Sequence changes in an antibody Fv directed at phosphoribosylpyrophosphate synthetase

Target, phosphoribosylpyrophosphate synthetase from Cytophagia (possibly a single domain): MMKTNEETLSQVMATLNERGYKEQFELTEDGVNALASKQKFKPTDLKIIKKYRFDGMTNPGDESTLYSLESKGGLKGTLVISGDVNSEEHQTVLNQIPEE

Starting Fv, numbered sequentially along each chain: VH: QVQLVQSGAEVKKPGASVKVSCKASGYTFTFFNLNWMRQAPGQGLEWMGWINPYSGKTTYADKFQGRVTFTLDTSISTAYMELSRLRSDDTAVYYCARNSSGLLPGAYWGQGTLVTVSS VL: DVVMTQSPLSLPVTLGQPASISCRSSQSLLKRKGIILLHWYLQKPGQSPQLLIYLVLLQFSGVPDRFSGSGSGTDFTLKISRVEAEDVGVYYCMQTLEGRATFGQGTKLEIK

Modelled complex:
């Protein structure tokens, strides 16, 4: 890996927050919940704007993918998925979210 | 709403075992790891380990290895922590806590279960 | 295990004044990873701990803007820009590197 100077996950999330991605999302078995607004979304109510990958070098559980998401109603936020947590179940829901 | 509801307080004698339950609601039980922590009276927080409810995989802090066991009953969305060969210095409030999204440790905590170990 | 060391352990503060709590790890939490797994909790009297700051600098949902986090490597700081009465309690830093967690000793914040 040649890019050892890239921003950390938290730095990227902070930048996205400054650009209006202020909501924090979490996956459910049938969609996505917004933690602050308490809204519940079907996957098709959202769109993936960008993906960011952060690799762990010694522990696969430290690997993560950050998604910037937008809802049809204009709600913007982020979703973080850890590499060691239930990847098949998460991918089933994630694959239903359209990409831009 | 995410909720973690723990079993009630327990009083045990040295040498006994205790099993604390943590019933989860408001989310998909298998999507998030559950942590166990404890806090002795007047002391700081101490991490005991975690369990992955999807795979059943556990990690125990070195201090508790050999004395603690995490188990699950996924049909009722409940996790259990069993601590054996109790000593007086195991007197503490025991907490379960669910990770937040992804990498976040304990964002949602149970109310705590006081376990008192005395003769 | 990674040892987390907080200072100060006791922090009396005048209402309305800033407060700063330091946390130092026994090894760098910024290795060749793009992720720094350092978090801050507040335990108010008689309550379960609550997450304040995660991933060094991000406020958890519902946390007031007066709380901020910073740091890298081994040195991390929680700041409260203007202490309010509701901020009383014990503050803990926690690292989660390598799938294993350790807490700092706690910093008891009191109004003097």
């Amino acid at each position: 890996m040649m890019k050892t100077n890239e921003e950390t996950l938290s730095q990227v999330m902070a930048t996205l927050n400054e650009r209006g991605y202020k909501e924090q999302f979490e996956l459910t078995e049938d969609g996505v919940n917004a933690l602050a607004s308490k809204q519940k979304f079907k996957p098709t109510d959202l769109k993936i704007i960008k993906k960011y990958r952060f690799d762990g070098m010694t522990n696969p559980g430290d690997e993560s993918t950050l998604y910037s998401l937008e809802s049809k109603g204009g709600l913007k936020g982020t979703l973080v998925i850890s590499g060691d947590v239930n990847s098949e179940e998460h991918q089933t829901v994630l694959n239903q979210i359209p990409e831009e | 709403q995410v909720q973690l509801v723990q079993s009630g307080a327990e009083v045990k004698k040295p040498g006994a075992s205790v099993k604390v339950s943590c019933k989860a609601s408001g989310y998909t039980f298998t999507f998030f790891n559950l942590n166990w922590m404890r806090q002795a009276p007047g002391q700081g927080l101490e991490w005991m380990g975690w369990i992955n409810p999807y795979s059943g995989k556990t990690t125990y802090a070195d201090k508790f290895q050999g004395r603690v066991t995490f188990t699950l009953d996924t049909s009722i969305s409940t996790a259990y922590m069993e601590l054996s060969r109790l000593r007086s210095d195991d007197t503490a409030v025991y907490y379960c806590a669910r990770n937040s999204s992804g990498l976040l440790p304990g964002a949602y905590w149970g109310q705590g279960t006081l376990v008192t170990v005395s003769s | 295990d990674v040892v987390m060391t907080q200072s100060p352990l006791s922090l009396p503060v005048t209402l309305g004044q800033p407060a700063s709590i330091s946390c130092r790890s026994s090894q760098s939490l910024l290795k060749r990873k793009g992720i720094i797994l350092l978090h801050w909790y507040l335990q108010k009297p008689g309550q379960s701990p609550q997450l304040l700051i995660y991933l060094v600098l991000l406020q958890f949902s519902g946390v007031p803007d007066r709380f901020s986090g910073s740091g890298s490597g081994t040195d991390f700081t929680l700041k409260i820009s203007r202490v309010e009465a509701e901020d009383v309690g014990v503050y803990y830093c926690m690292q989660t590197l390598e799938g294993r967690a350790t807490f700092g000793q706690g910093t008891k914040l009191e109004i003097k």

All structures and effects on binding described here were computed predictions, not laboratory measurements.

Light-chain L55F+L97F could be called neutral for predicted binding, and the starting sequence remained the working design. Phe55 extended the leucine's packing from target Leu9 to Ser10 and Met13 on the same helix, but lost a backbone hydrogen bond to Ser10, perhaps an even trade. Position 97 only grazed target Asp62 with either side chain.

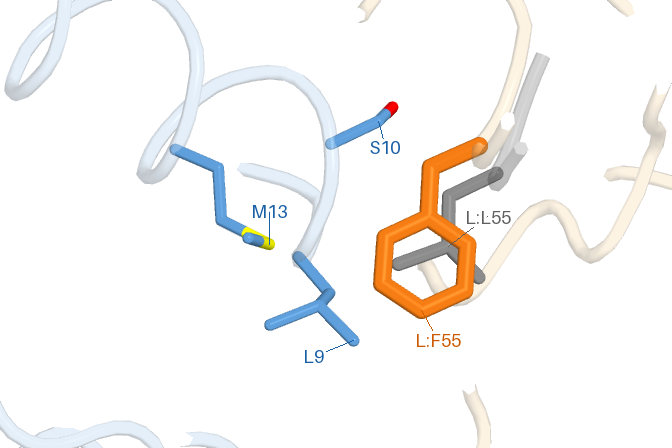
Light-chain L55F with target Leu9, Ser10 and Met13, showing the old side chain in gray, the new one in orange and target residues in blue. The close-ups each come from a single predicted structure, whose polar contacts are dashed; the text counts only contacts that most of the models share.

Heavy-chain N33D + light-chain K33Y was predicted to be a worse binder and was set aside. The tyrosine lay against target Thr4, Phe54, Asp55 and Gly56, where the lysine had made little contact. The aspartate, however, placed a negative charge near target Asp84, and that repulsion may have outweighed the added packing.

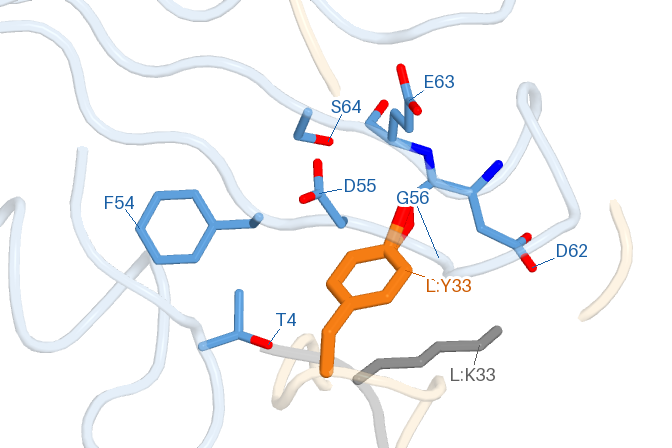
Light-chain K33Y with target Thr4, Phe54, Asp55, Gly56 and nearby residues.

Between light-chain G34R and the working design, the predicted advantage in binding went to the variant, which was adopted. Arg34 preserved the glycine's main-chain hydrogen bond with target Leu9, while its side chain bonded to the backbone of target Thr4 and packed against Asn5 and Phe54. Arginine probably suited this site by offering both a long stem for packing and a tip that donates hydrogen bonds. Nearby, light-chain Lys31 gained a salt bridge with target Asp62.

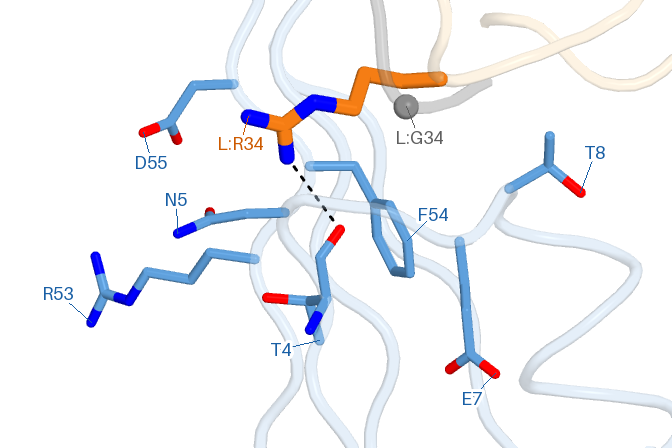
Light-chain G34R among target residues including Thr4, Asn5, Glu7 and Phe54.

Heavy-chain Y54L+R98N seemed to hurt predicted binding severely and was discarded. Tyr54 had hydrogen-bonded to target Asn86 and rested against Asn86 and Glu89, whereas leucine met only Ser87. Asn98 made no stable contact in place of the arginine's salt bridge with target Glu26. Either loss of a polar partner for this acidic surface could have contributed.

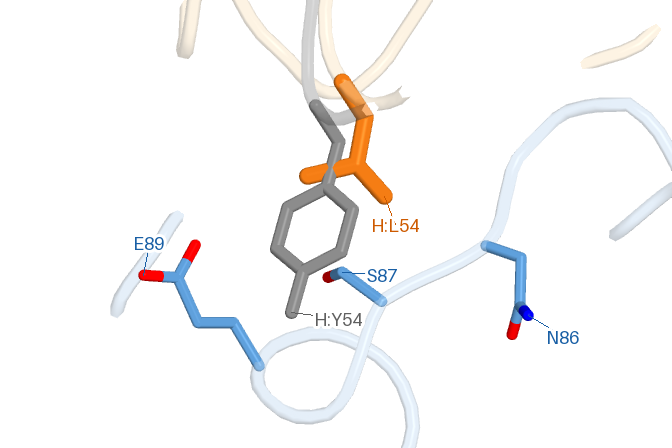
Heavy-chain Y54L with target Asn86, Ser87 and Glu89.

The heavy-chain F32Y+Y54K variant was expected to bind about as tightly as the working design and was not retained. Position 32 exchanged packing against target Glu26 for a hydrogen bond to the Leu27 backbone. Lys54 formed a salt bridge with target Glu89 but gave up the tyrosine's contacts with Asn86, so gains and losses may have cancelled.

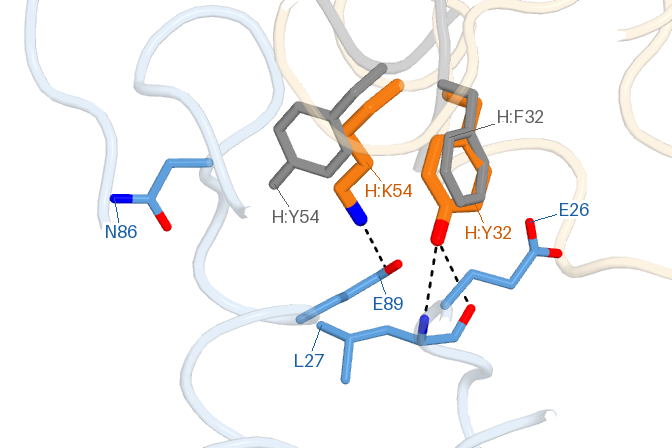
Heavy-chain F32Y+Y54K with target Glu26, Leu27, Asn86 and Glu89.

Heavy-chain F32Y+P105W rendered the Fv a stronger binder in the prediction, and both changes entered the working design. Here Tyr32 kept the ring contact with target Glu26 while adding the bond to the Leu27 backbone. Neither proline nor tryptophan at 105 touched the target consistently, but in the same loop heavy-chain Ser100 gained a hydrogen bond to target Glu26 and Leu103 settled against target Val80. Trp105 may therefore have acted through the shape of CDR-H3, although its contribution was not isolated.

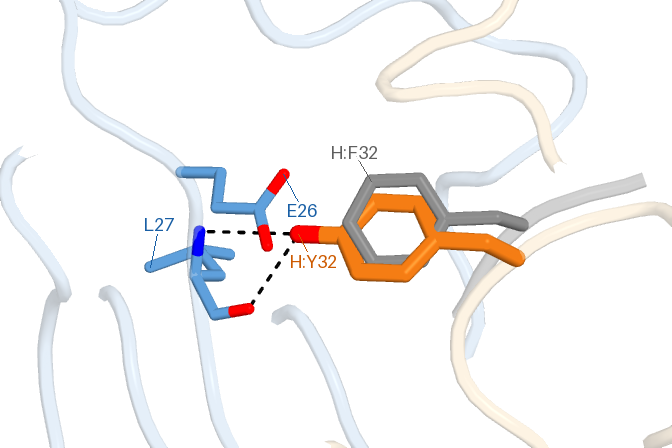
Heavy-chain F32Y with target Glu26 and Leu27.

Heavy-chain F31L+L103F counted as a loss for predicted binding and was dropped. Phe31 had contacted target Leu27, Thr28, Glu29, Glu89, His90 and Val93; the smaller leucine no longer reached the hydrophobic Leu27 and Val93. Neighbouring heavy-chain Thr28 and Thr30 also lost hydrogen bonds. Phe103 spread from target Val80 to Leu9, Ser64 and Ser82, but this wider contact did not yield a net benefit.

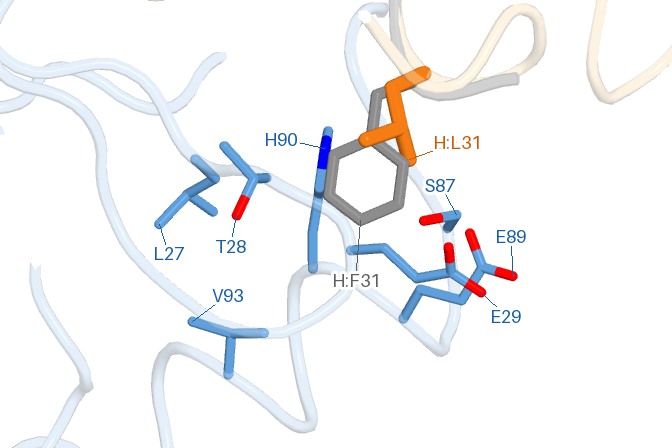
Heavy-chain F31L among target residues including Leu27, Glu29, His90 and Val93.

Light-chain R34G+E98G was modelled as a much worse binder and was rejected. Gly34 retained the main-chain bond with target Leu9 but lost the arginine's packing against Phe54 and its hydrogen bond, by then directed to the Glu7 backbone. Light-chain Ile35 also parted from target Leu9. Position 98 had no stable contact before or after. The result agreed with the earlier benefit of Arg34, though a more flexible CDR-L3 could have added to the loss.

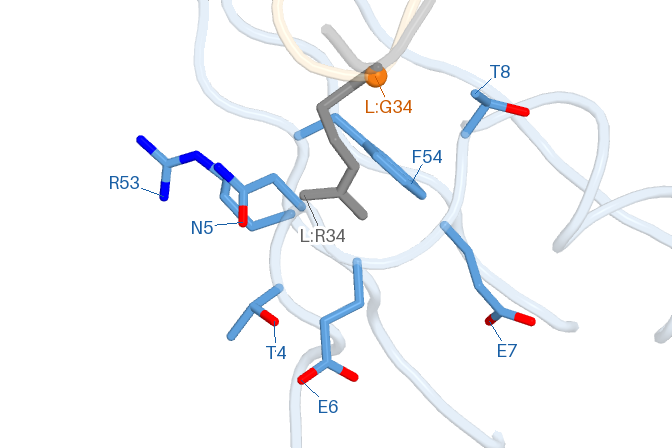
Light-chain R34G with target Thr4 through Thr8, Arg53 and Phe54.

When heavy-chain L103F + light-chain R34M was compared with the working design, computed binding favored the working design, which was kept. Met34 still packed against target Phe54 but could not donate the hydrogen bond to the Glu7 backbone, suggesting that the arginine's polar tip mattered. Phe103 again broadened its contacts, to target Leu9 and Ser64, yet both variants carrying it had fared worse, so it may have been a liability itself.

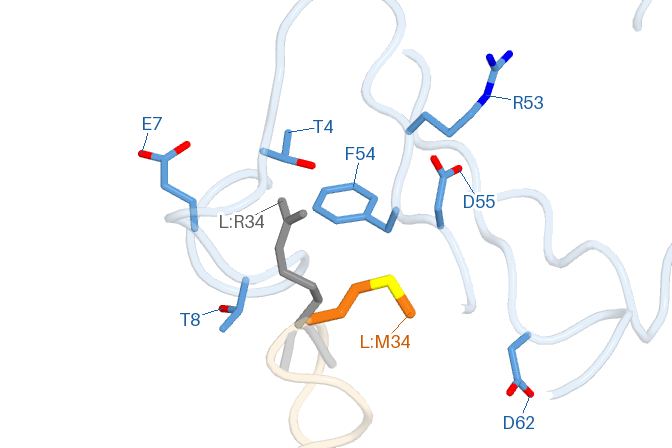
Light-chain R34M among target residues including Thr4, Glu7 and Phe54.

Light-chain Q59R seemed not to matter for predicted binding and was not carried forward. Both residues bonded to target Gln24 through their own backbone, which probably made the side chain unimportant.

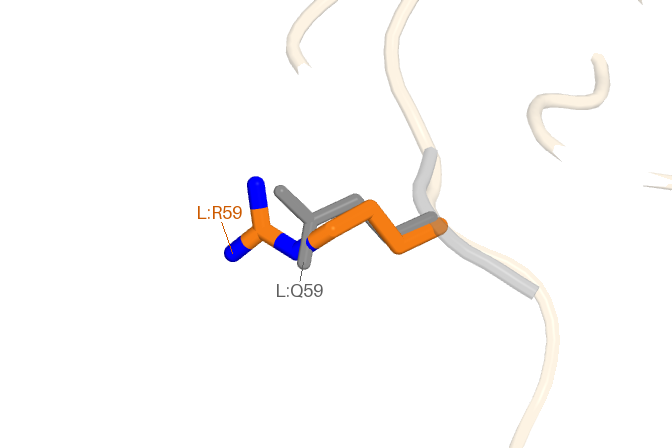
Light-chain Q59R, with no target residue near enough to be drawn.

Taken alone, light-chain I35M was expected to bind far less tightly than the working design, so isoleucine stayed. Ile35 had touched both target Leu9 and Phe54, whereas methionine held only Leu9, and adjacent light-chain Arg34 lost its bond to target Glu7. The branched, less flexible isoleucine apparently fitted between these hydrophobic residues in a way that an unbranched side chain did not.

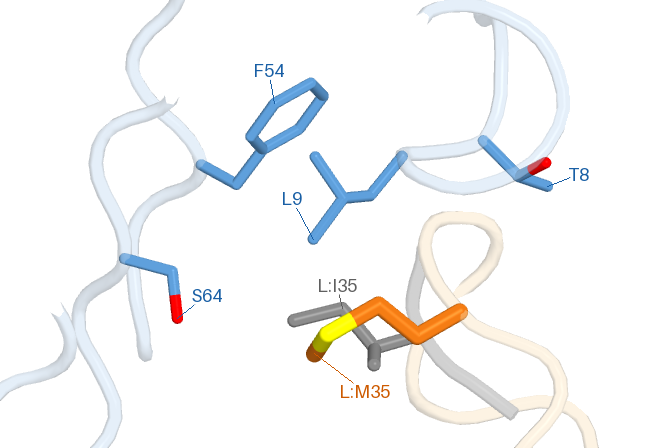
Light-chain I35M with target Thr8, Leu9, Phe54 and Ser64.

Heavy-chain T28K+T30Y made the Fv a weaker binder as modelled and was not adopted. Lys28 replaced a hydrogen bond to the backbone of target Glu29 with a salt bridge to that residue. Tyr30 lost the threonine's hydrogen bond to target Glu89, and heavy-chain Tyr54 also lost its packing there. The ring at 30 may have been too bulky for a site served by a short hydroxyl side chain.

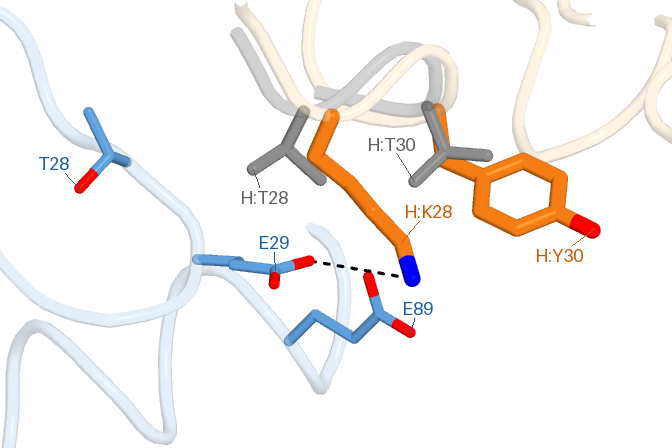
Heavy-chain T28K+T30Y with target Thr28, Glu29 and Glu89.

Heavy-chain F31R amounted to a large loss for predicted binding and was discarded. Arg31 could not be placed reliably, so no new contacts were available to explain the result. Despite the nearby target Glu29 and Glu89, a flexible charged side chain presumably could not replace a ring that reached Leu27 and Val93.

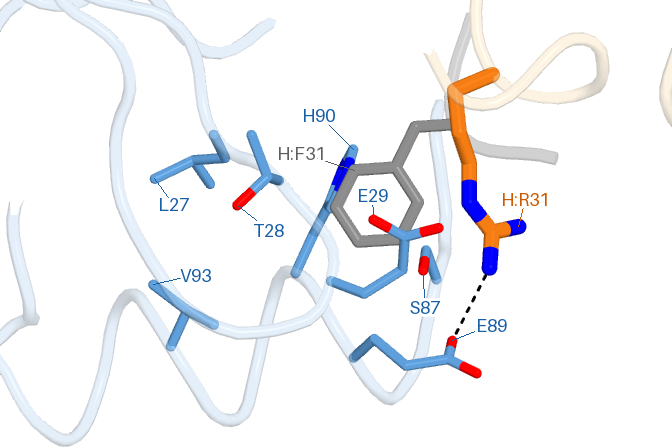
Heavy-chain F31R among target residues including Leu27, Glu29, Glu89 and Val93.

Heavy-chain F31Y+Y32F was computed to be a poorer binder, leaving the working design unchanged. Tyr31 lost contact with target Leu27 and Val93, along with its backbone hydrogen bond to His90. Phe32 stayed against target Glu26 but could not bond to Leu27. A hydroxyl thus appeared unwelcome at 31, useful at 32, or both.

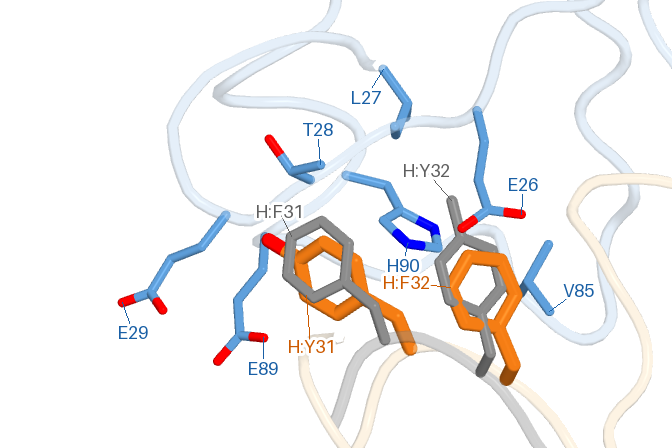
Heavy-chain F31Y+Y32F with target Glu26 through Glu29, Val85, Glu89 and His90.

For heavy-chain T28K+L104I versus the working design, the predicted binding advantage lay with the variant, and both changes were kept. Lys28 gave up the threonine's hydrogen bond but formed salt bridges with both target Glu29 and Glu89, while heavy-chain Thr30 remained bonded to Glu89. Heavy-chain Tyr54 and Tyr108 gained hydrogen bonds to target Glu88 and Glu26, respectively. Charge pairing was a plausible cause, although position 104, which had no stable contact with either side chain, could have helped indirectly.

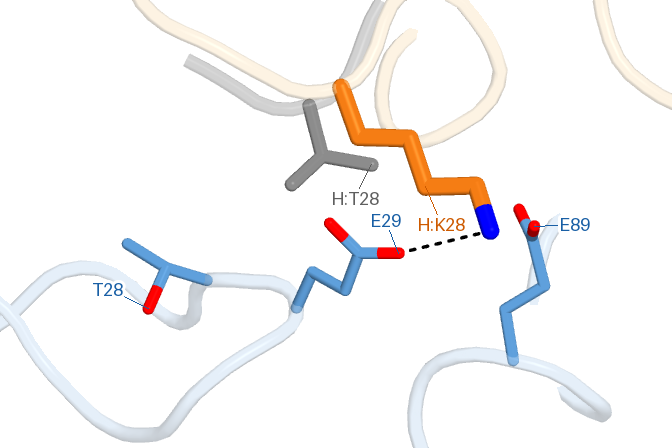
Heavy-chain T28K with target Thr28, Glu29 and Glu89.

Heavy-chain T30S appeared to make little difference to modelled binding, and threonine was retained. Serine preserved both the backbone hydrogen bond to target Asn86 and the bond to Glu89, implying that the threonine's methyl group was dispensable.

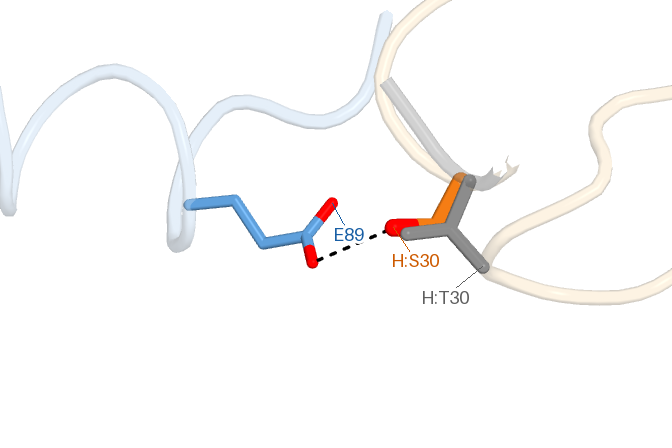
Heavy-chain T30S with target Glu89.

The heavy-chain F31N+Y32Q variant was predicted to bind much less tightly than the working design and was rejected. Asn31 contacted only target His90, and Gln32 merely brushed Glu26, Leu27 and His90. Heavy-chain Thr30 and Tyr54 lost their hydrogen bonds to target Glu89 and Glu88, suggesting that the aromatic pair had also held its neighbours in place.

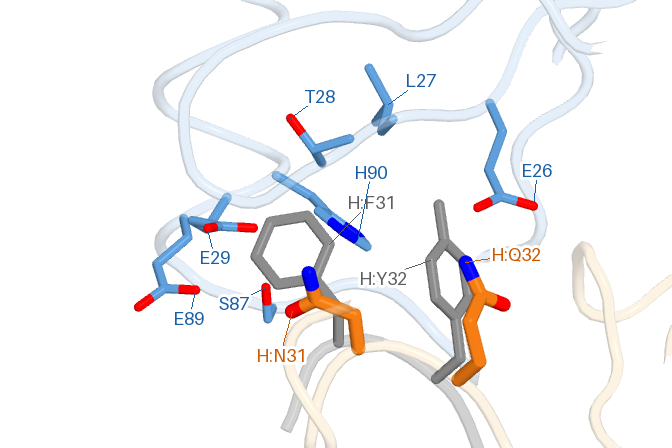
Heavy-chain F31N+Y32Q with target Glu26 through Glu29, Ser87, Glu89 and His90.

The best design overall carried heavy-chain T28K+F32Y+L104I+P105W and light-chain G34R. It was predicted to bind far better than the starting Fv, and its interface was modelled with confidence.

Final Fv: VH: QVQLVQSGAEVKKPGASVKVSCKASGYKFTFYNLNWMRQAPGQGLEWMGWINPYSGKTTYADKFQGRVTFTLDTSISTAYMELSRLRSDDTAVYYCARNSSGLIWGAYWGQGTLVTVSS VL: DVVMTQSPLSLPVTLGQPASISCRSSQSLLKRKRIILLHWYLQKPGQSPQLLIYLVLLQFSGVPDRFSGSGSGTDFTLKISRVEAEDVGVYYCMQTLEGRATFGQGTKLEIK

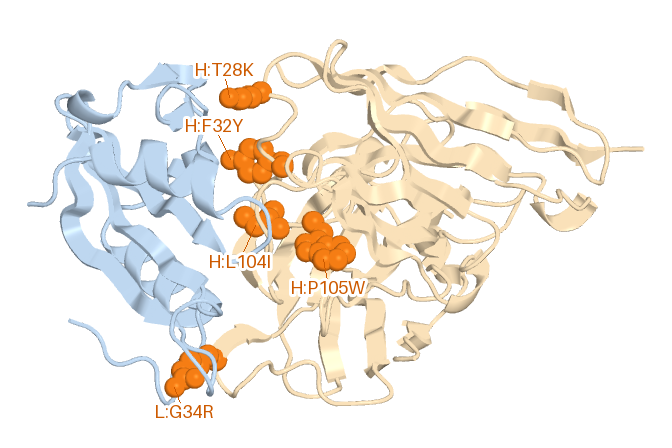
The final complex, with the target in pale blue, the binder in pale orange and the side chains that differ from the start as orange spheres.

On the target's acidic surface, the predictions favored aromatic rings surrounded by positive charges and hydrogen-bond donors. In the heavy chain, this meant Phe31 against target Leu27 and His90, Tyr32 against Glu26 and the Leu27 backbone, and a small hydroxyl residue at 30 facing target Glu89. Heavy-chain Lys28 paired with target Glu29 and Glu89, Arg98 with target Glu26, and Tyr54 met target Glu88 and Glu89. Several of these preferences, like those for the noncontacting heavy-chain Ile104 and Trp105, rested only on paired changes. Around target Leu9 and Phe54, single changes supported a long hydrogen-bond donor, arginine, at light-chain 34 and the branched hydrophobic isoleucine at 35.

The predictions disfavored methionine at light-chain 35 and every variant that replaced heavy-chain Phe31, heavy-chain Arg98 or light-chain Arg34. They also went against variants with a bulky ring at heavy-chain 30 or 103, or an acidic residue near target Asp84. Additional packing alone did not ensure better predicted binding, particularly when existing hydrogen bonds or hydrophobic contacts were lost in exchange.